Reading the interface of a minibinder and a plasmid stabilization protein

The target was a plasmid stabilization system protein from Bacteroidota: MYNSEILPFAKKDISEAASWYNSKEKGLGNRFIQAVRNKVMLIRQNPKISSIRYDTVQTAVLDIFPFMIHYTVDDFKKIVIIVGVFHTSLDPGRWTKRK

The starting design was a 94-residue minibinder: MVREEAREILRKLLKVLKRPEFNKRELEKIAKEFEPLIEVMRDVKDKKERREYYDLIALKGFVKLAIEHGGRDYGGMRNRLRRRAKLFLEMLKQ

Predicted starting complex, target first:
Amino acid sequence: MYNSEILPFAKKDISEAASWYNSKEKGLGNRFIQAVRNKVMLIRQNPKISSIRYDTVQTAVLDIFPFMIHYTVDDFKKIVIIVGVFHTSLDPGRWTKRK
Amino acid sequence: MVREEAREILRKLLKVLKRPEFNKRELEKIAKEFEPLIEVMRDVKDKKERREYYDLIALKGFVKLAIEHGGRDYGGMRNRLRRRAKLFLEMLKQ
């Protein structure tokens, strides 16, 4: 199983999204953070789980929330680097011309 | 040396991002400038330098993502890129 590292901007992504969800419903931000943790664990177990990527970055969708984890893999160090957590509207594989 | 090269690329990126208009050609040039730097840093062992290597990969990736969007929601992508580039530039100072 790979280790994980969450870059500072990815931590901000998570915090901002969690705060937004808490403003909508008490406790929802905590559920969002747990969804991130759960998906990061799956990525650590199988870093090649993703089927959609750009450049050297892979993406994985959260189970309930419309967000994706953007990550890259350092196979030499056996570490998964979480580079961002964005709404699925930024998913390059999901955007078709006109929808 | 590597840090000064990274700072130079970041300054160029911020200059391109000062304009609100999507400029595919300029962003592609920036993304290409990251490549030799990332390659040189691939095997760095120092923890601080390794973190900088990951930051370079992430930022290049986001530039490529903005290009792939073809200007769609460029305002949002531009703001996101500017924040990350500015913070990374500050981190490279200290």
């Amino acid at each position: 199983m790979y280790n994980s590292e969450i870059l500072p901007f990815a931590k901000k992504d998570i915090s901002e999204a969690a705060s937004w969800y808490n403003s909508k419903e008490k406790g929802l931000g905590n559920r969002f953070i747990q969804a991130v943790r759960n998906k990061v664990m799956l990525i650590r177990q199988n870093p090649k789980i993703s089927s959609i990527r750009y450049d050297t970055v892979q993406t994985a969708v959260l189970d309930i929330f419309p967000f994706m984890i953007h990550y890259t893999v350092d196979d030499f160090k056996k570490i998964v680097i979480i580079v961002g957590v964005f709404h699925t509207s930024l998913d390059p594989g999901r955007w078709t011309k006109r929808k | 040396m590597v840090r000064e090269e990274a700072r130079e690329i970041l300054r160029k990126l911020l200059k391109v991002l000062k304009r609100p208009e999507f400029n595919k050609r300029e962003l592609e040039k920036i993304a290409k400038e990251f490549e030799p730097l990332i390659e040189v840093m691939r095997d760095v062992k120092d923890k601080k330098e390794r973190r900088e290597y990951y930051d370079l990969i992430a930022l290049k990736g986001f530039v490529k993502l903005a290009i792939e969007h073809g200007g769609r929601d460029y305002g949002g992508m531009r703001n996101r890129l500017r924040r990350r580039a500015k913070l990374f530039l500050e981190m490279l100072k200290q």

The site combined nonpolar target residues, including L7, F9, V83, F86 and L90, with the acids E5, D13, E16, D55 and D74. The binder's third helix lay across the target's strands and loops, while its fourth met the helices carrying F9 and L90. All structures and binding effects described here were computed, and none was measured. Each mutant was made from, and compared with, the best design so far, called the working design.

Scoring placed G to E at position 70 about level with the working design in predicted binding. Neither residue made a lasting contact with the target from this binder loop, so the added charge apparently had no partner. Glycine stayed.

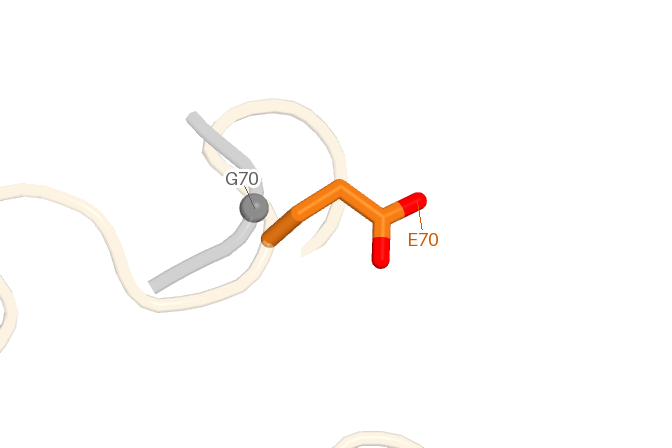
G to E at position 70, with the old side chain gray and the new one orange; target residues, blue in close-ups, are too distant to appear. The close-ups each come from a single predicted structure, whose polar contacts are dashed; the description keeps to bonds found in a majority of the models.

Introduced together, L to F at position 65 and R to F at position 72 produced a loss in predicted binding. In helix 3, L65 had rested against target Y54 and P92, whereas F65 kept only Y54. In the loop, R72 had grazed target W95, and F72 found no stable partner. A rigid ring may have fitted poorly at 65, but the effects were not separated, and both substitutions were dropped.

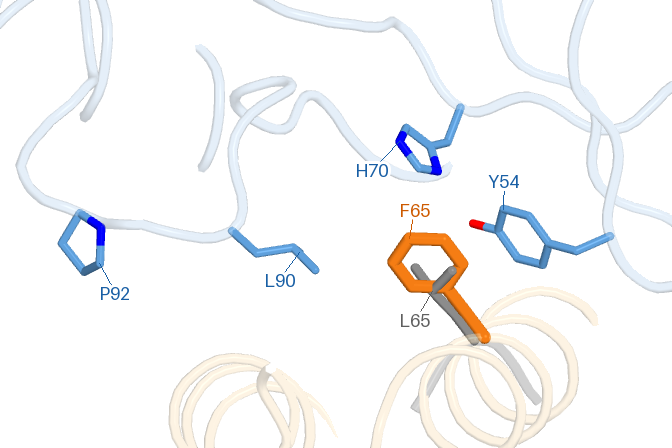
L to F at position 65, with target Y54, H70, L90 and P92.

With R to Y at position 80, modelled engagement with the target likely remained steady. This helix 4 arginine had formed a salt bridge with target D13 and leaned on F86 and L90. Tyrosine hydrogen-bonded to D13 and lay against F9 and F86, apparently an even exchange. It was not adopted.

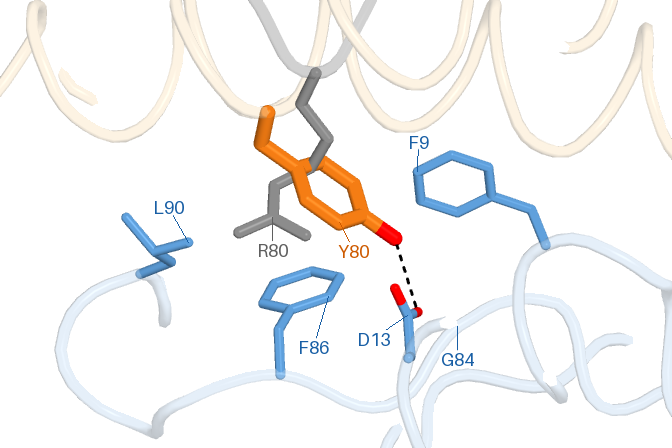
R to Y at position 80, with target F9, D13, F86 and L90.

In the model, R to D at position 72 appeared to leave the binder no better or worse at binding. The faint contact with target W95 disappeared. Tolerance of a charge reversal suggested that this loop position contributed little, and the working design stood.

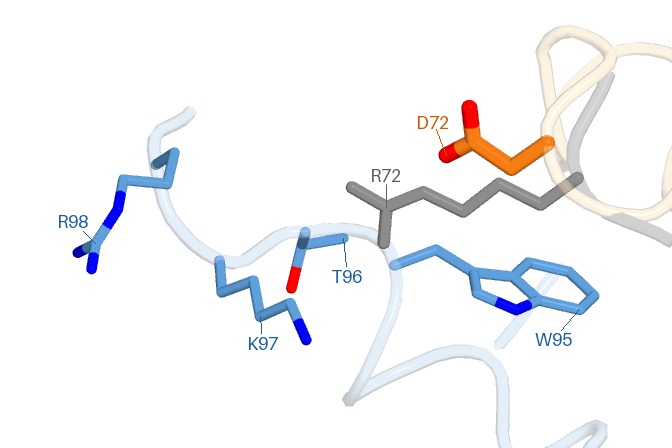
R to D at position 72, with target W95, T96, K97 and R98.

Per the model, I to M at position 57 probably lowered affinity. Isoleucine in helix 3 had sat against T72 on a target strand, while methionine only brushed T72, D55 and T56. The compact, branched side chain seemed to fit better than a long, flexible one, and it was retained.

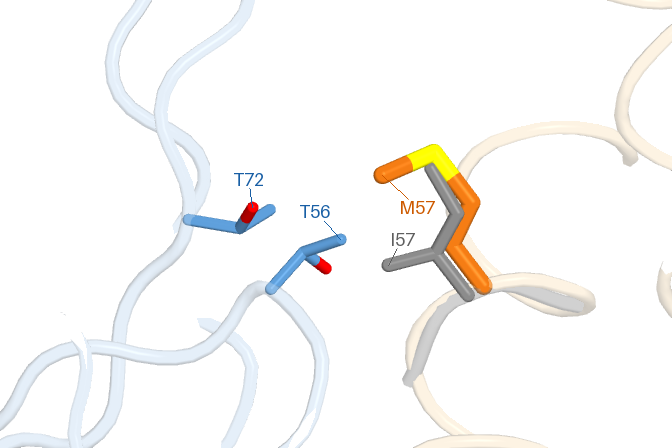
I to M at position 57, with target T56 and T72.

Incorporating R to N at position 72 and R to M at position 83 was predicted to leave affinity about the same. N72 made no lasting contact. In helix 4, R83 had touched target F9 and paired with E16, whereas M83 merely skimmed K12. That salt bridge therefore looked dispensable in this setting. Neither substitution was kept.

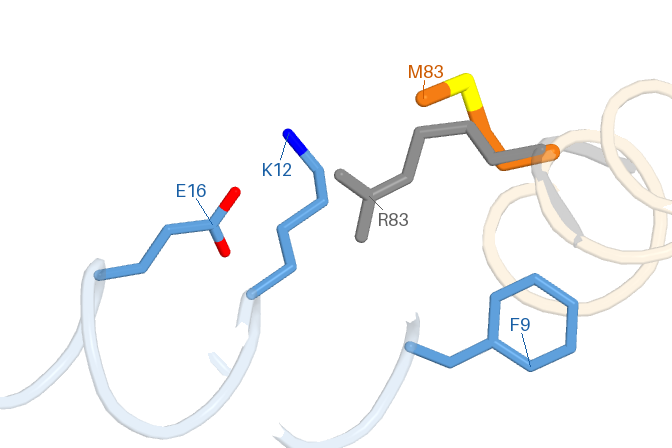
R to M at position 83, with target F9, K12 and E16.

The calculation placed E to R at position 68 above the working design. Glutamate in helix 3 had scarcely reached target Y54 and P92. Arginine lay against P92 and hydrogen-bonded to the backbone of target R53. It is longer than glutamate and can donate hydrogen bonds, which plausibly explained the gain. R68 was carried forward.

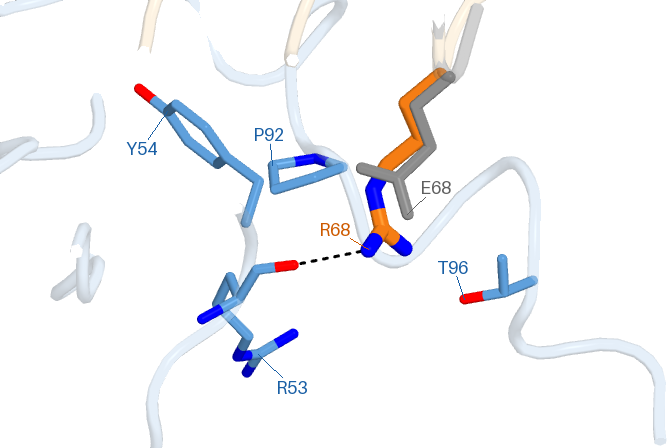
E to R at position 68, with target R53, Y54 and P92.

Introduced into this new working design, L to M at position 65 produced a loss in computed binding. Leucine now contacted only target Y54, and methionine added H70 and F86, so the local contacts did not explain the decline. Elsewhere, binder H69 lost target W95 and binder R84 lost target F86, which may have outweighed the additions. Leucine stayed.

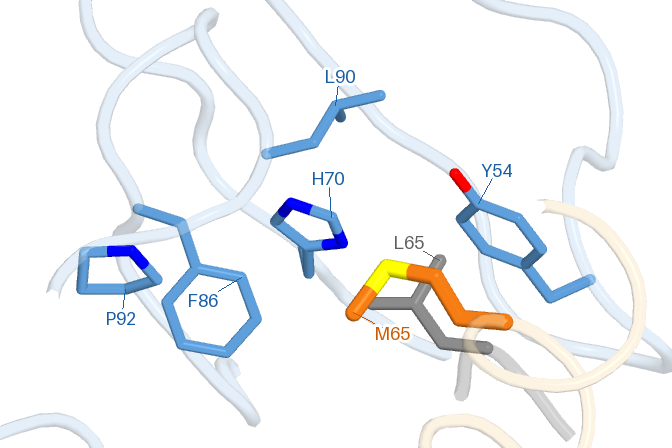
L to M at position 65, with target Y54, H70 and F86.

For R to I at position 68, predicted engagement likely held steady. Isoleucine gave up the hydrogen bond to target R53 but rested on both Y54 and P92. Nonpolar contact with those rings apparently made up for the lost bond. The working design kept arginine.

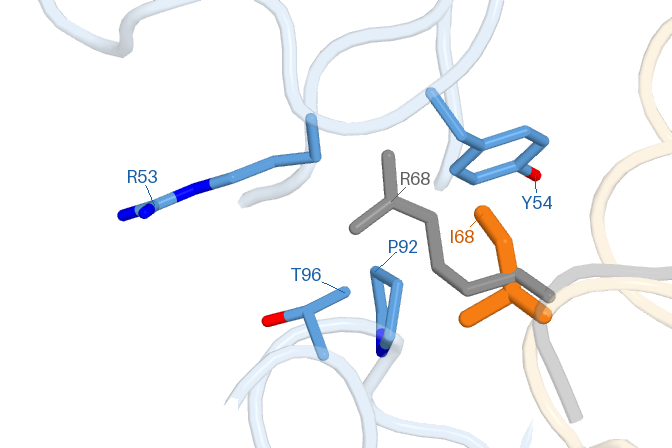
R to I at position 68, with target R53, Y54 and P92.

In the model, L to A at position 65 appeared to leave the binder far worse at binding. Alanine still touched target Y54, but its single methyl group probably left much of leucine's space empty. Binder K60 also stopped resting against target D55. New contacts from helix 4 evidently did not compensate, and the mutant was discarded.

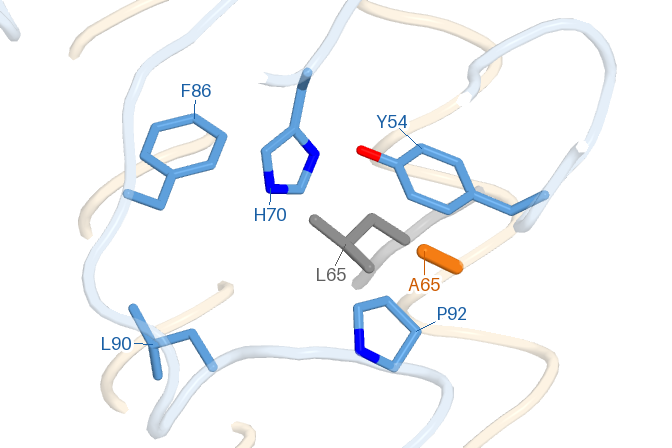
L to A at position 65, with target Y54, H70, F86 and P92.

Per the model, L to M at position 65 together with R to Y at position 80 probably boosted affinity. M65 reached target F86 and D91 as well as Y54. R80 had by now been contacting only target L90, whereas Y80 also hydrogen-bonded to D13 and lay against F86.

Methionine alone had been unfavorable in this same working design, and tyrosine alone had been neutral in the starting one. The two may have cooperated around target F86, or tyrosine may have gained value once R80 no longer paired with target D13. Both substitutions were carried forward.

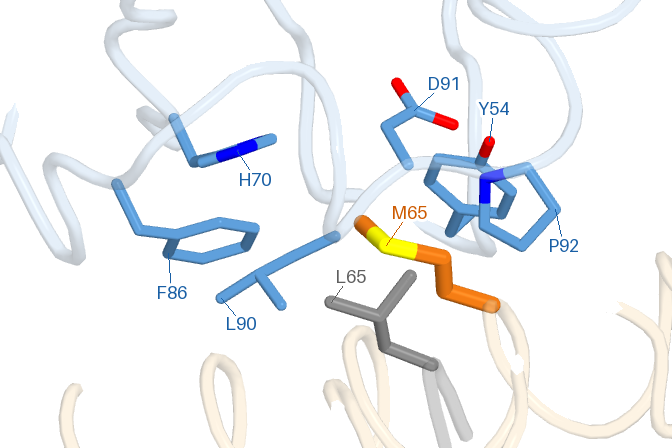
L to M at position 65, with target Y54, F86, D91 and P92.

Incorporating M to W at position 77 was predicted to reduce affinity sharply. Both side chains reached target F86 and L90 from helix 4. However, binder F62, M65 and R68 lost contacts with target H70, F86 and Y54, respectively, suggesting that the bulky indole disturbed the fit of helix 3. Methionine was retained.

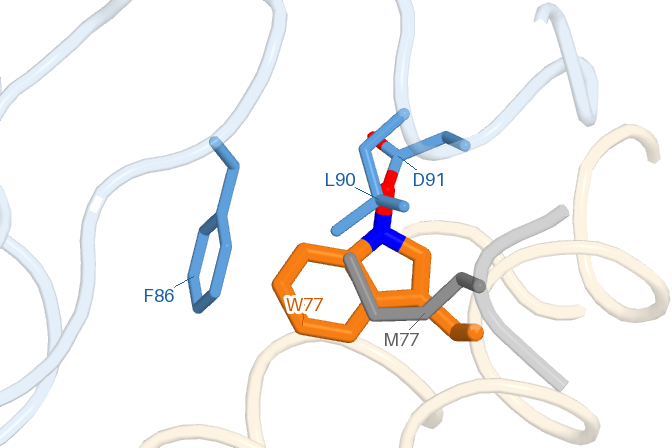
M to W at position 77, with target F86, L90 and D91.

Scoring put R to N at position 84 above the working design in predicted binding. Asparagine kept this helix 4 position against target F9 but lost arginine's hydrogen bond to the backbone of target V83. The binder shifted: its Y54 gained contact with target E5 and D74, while its I57 and F62 left target T72 and H70. The shorter side chain may have let the whole interface settle more favorably. N84 joined the working design.

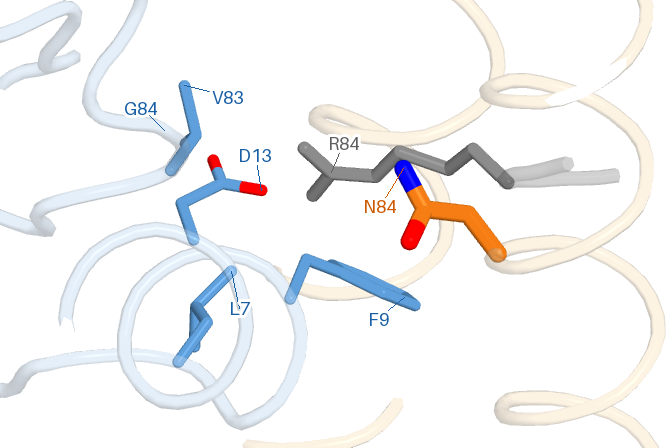
R to N at position 84, with target F9, D13 and V83.

Substituting Y to R at position 54 of the binder produced a large loss in modelled binding. This helix 3 tyrosine had lain across target E5, L7, D74 and I81, hydrogen-bonding to D74. Arginine formed a salt bridge with E5 but lost D74, and binder R50 lost its own bridge to that acid. A new charge pair apparently could not replace a well-seated ring and hydroxyl, so tyrosine stayed.

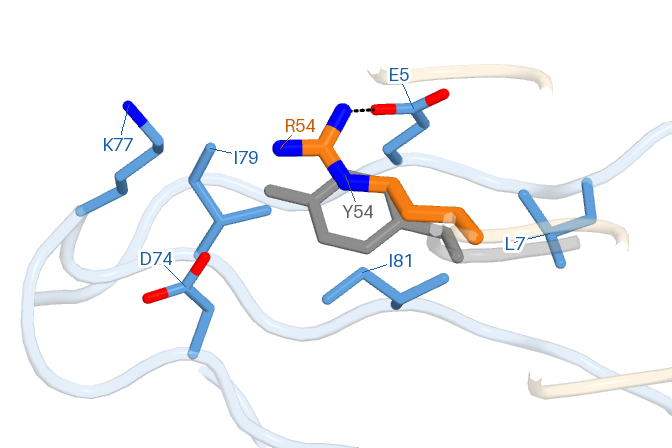
Y to R at position 54, with target E5, L7, D74 and I81.

With R to M at position 68 and N to W at position 84, computed engagement likely faded a great deal. M68 traded the hydrogen bond to target R53 for contact with target Y54 and P92. W84 reached target L7 and V83 in addition to F9, but binder D55, A58 and L59 all lost F9. Since isoleucine had been tolerated at 68, crowding by tryptophan was the likelier cause, though it was not tested alone. Both were dropped.

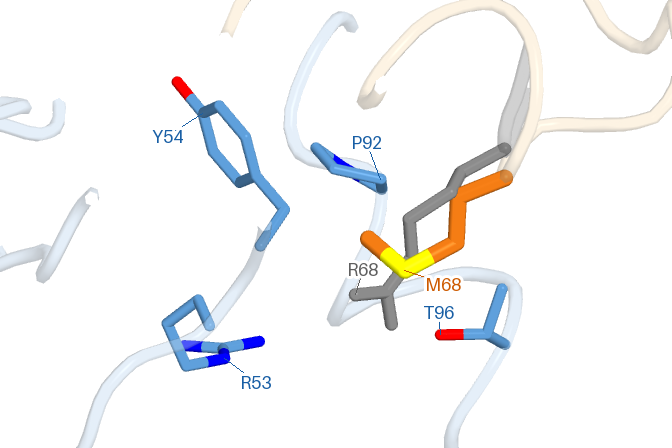
R to M at position 68, with target R53, Y54 and P92.

In the model, A to W at position 58 with Y to K at position 74 appeared to leave the binder far worse at binding. A58 in helix 3 had nestled against target F9 and V83, while Y74 in helix 4 had no lasting target contact. The mutant could not be placed reliably on the target, so its contacts offered no explanation. Tryptophan may have been too large, although an effect of K74 could not be excluded. Neither was kept.

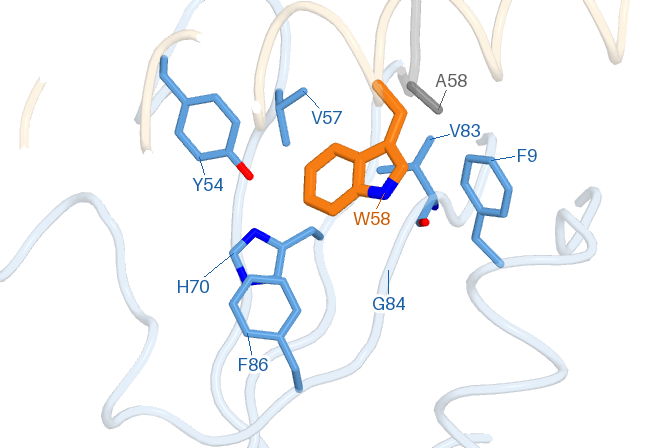
A to W at position 58, with target F9, H70, V83 and F86.

Per the model, G to I at position 61 with H to W at position 69 probably lowered affinity greatly. Both original helix 3 residues had only grazed the target, G61 at Y54 and D55, and H69 along S89 to P92. I61 now met target V57, and W69 lay on target L90, P92 and W95. Meanwhile, binder K60 lost its salt bridge to target D55, and binder R68 its bond to target R53. Added bulk at either position may have held the helix away from that loop. The pair was rejected.

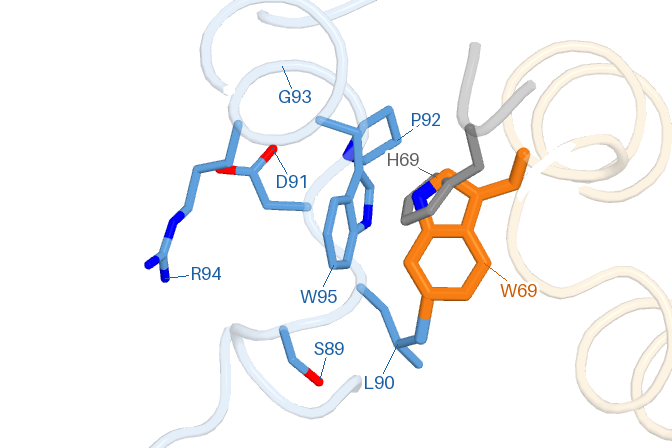
H to W at position 69, with target L90, P92 and W95.

The best design overall carried L to M at position 65, E to R at position 68, R to Y at position 80 and R to N at position 84. Its predicted binding was far better than that of the starting design, and its interface was modelled with confidence.

Its sequence was: MVREEAREILRKLLKVLKRPEFNKRELEKIAKEFEPLIEVMRDVKDKKERREYYDLIALKGFVKMAIRHGGRDYGGMRNYLRRNAKLFLEMLKQ

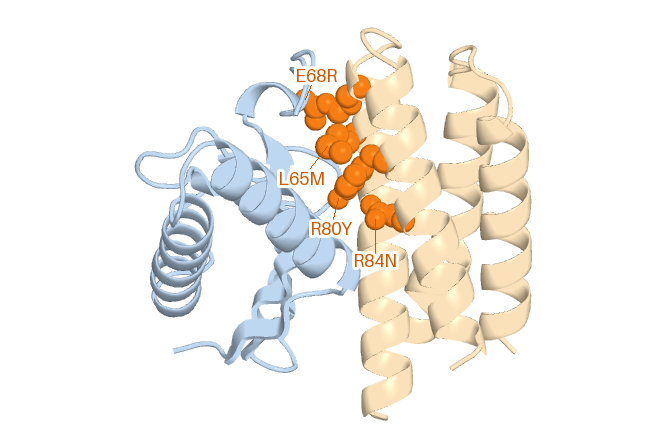
The final complex, with the target pale blue, the binder pale orange and the side chains that differ from the start as orange spheres.

Taken together, the predictions favored two helices fitted closely over target F9, V83 and F86. On binder helix 3, they favored tyrosine at 54 to cover target L7 and I81 and bond to D74, and isoleucine over methionine at 57. Position 65 called for a sizeable nonpolar side chain against target Y54: leucine, or methionine when accompanied by Y80. At 68, arginine bonding to the target backbone did better than glutamate, and isoleucine served about as well as arginine.

On binder helix 4, the predictions favored tyrosine at 80, alongside M65, to link target D13 and F86, and the modest asparagine at 84 beside target F9. In the best design, binder A58, L59, F62, L87, F88 and M91 helped surround that ring, while binder R50, R51, K60, K64 and R83 paired with the target's acids, although most of these positions were never varied. The changes to avoid were replacing the binder's Y54 with arginine, shrinking 65 to alanine and putting tryptophan at 77. Bulky residues at 58, 61, 69 and 84 also accompanied large predicted losses, though each was tried only as part of a pair.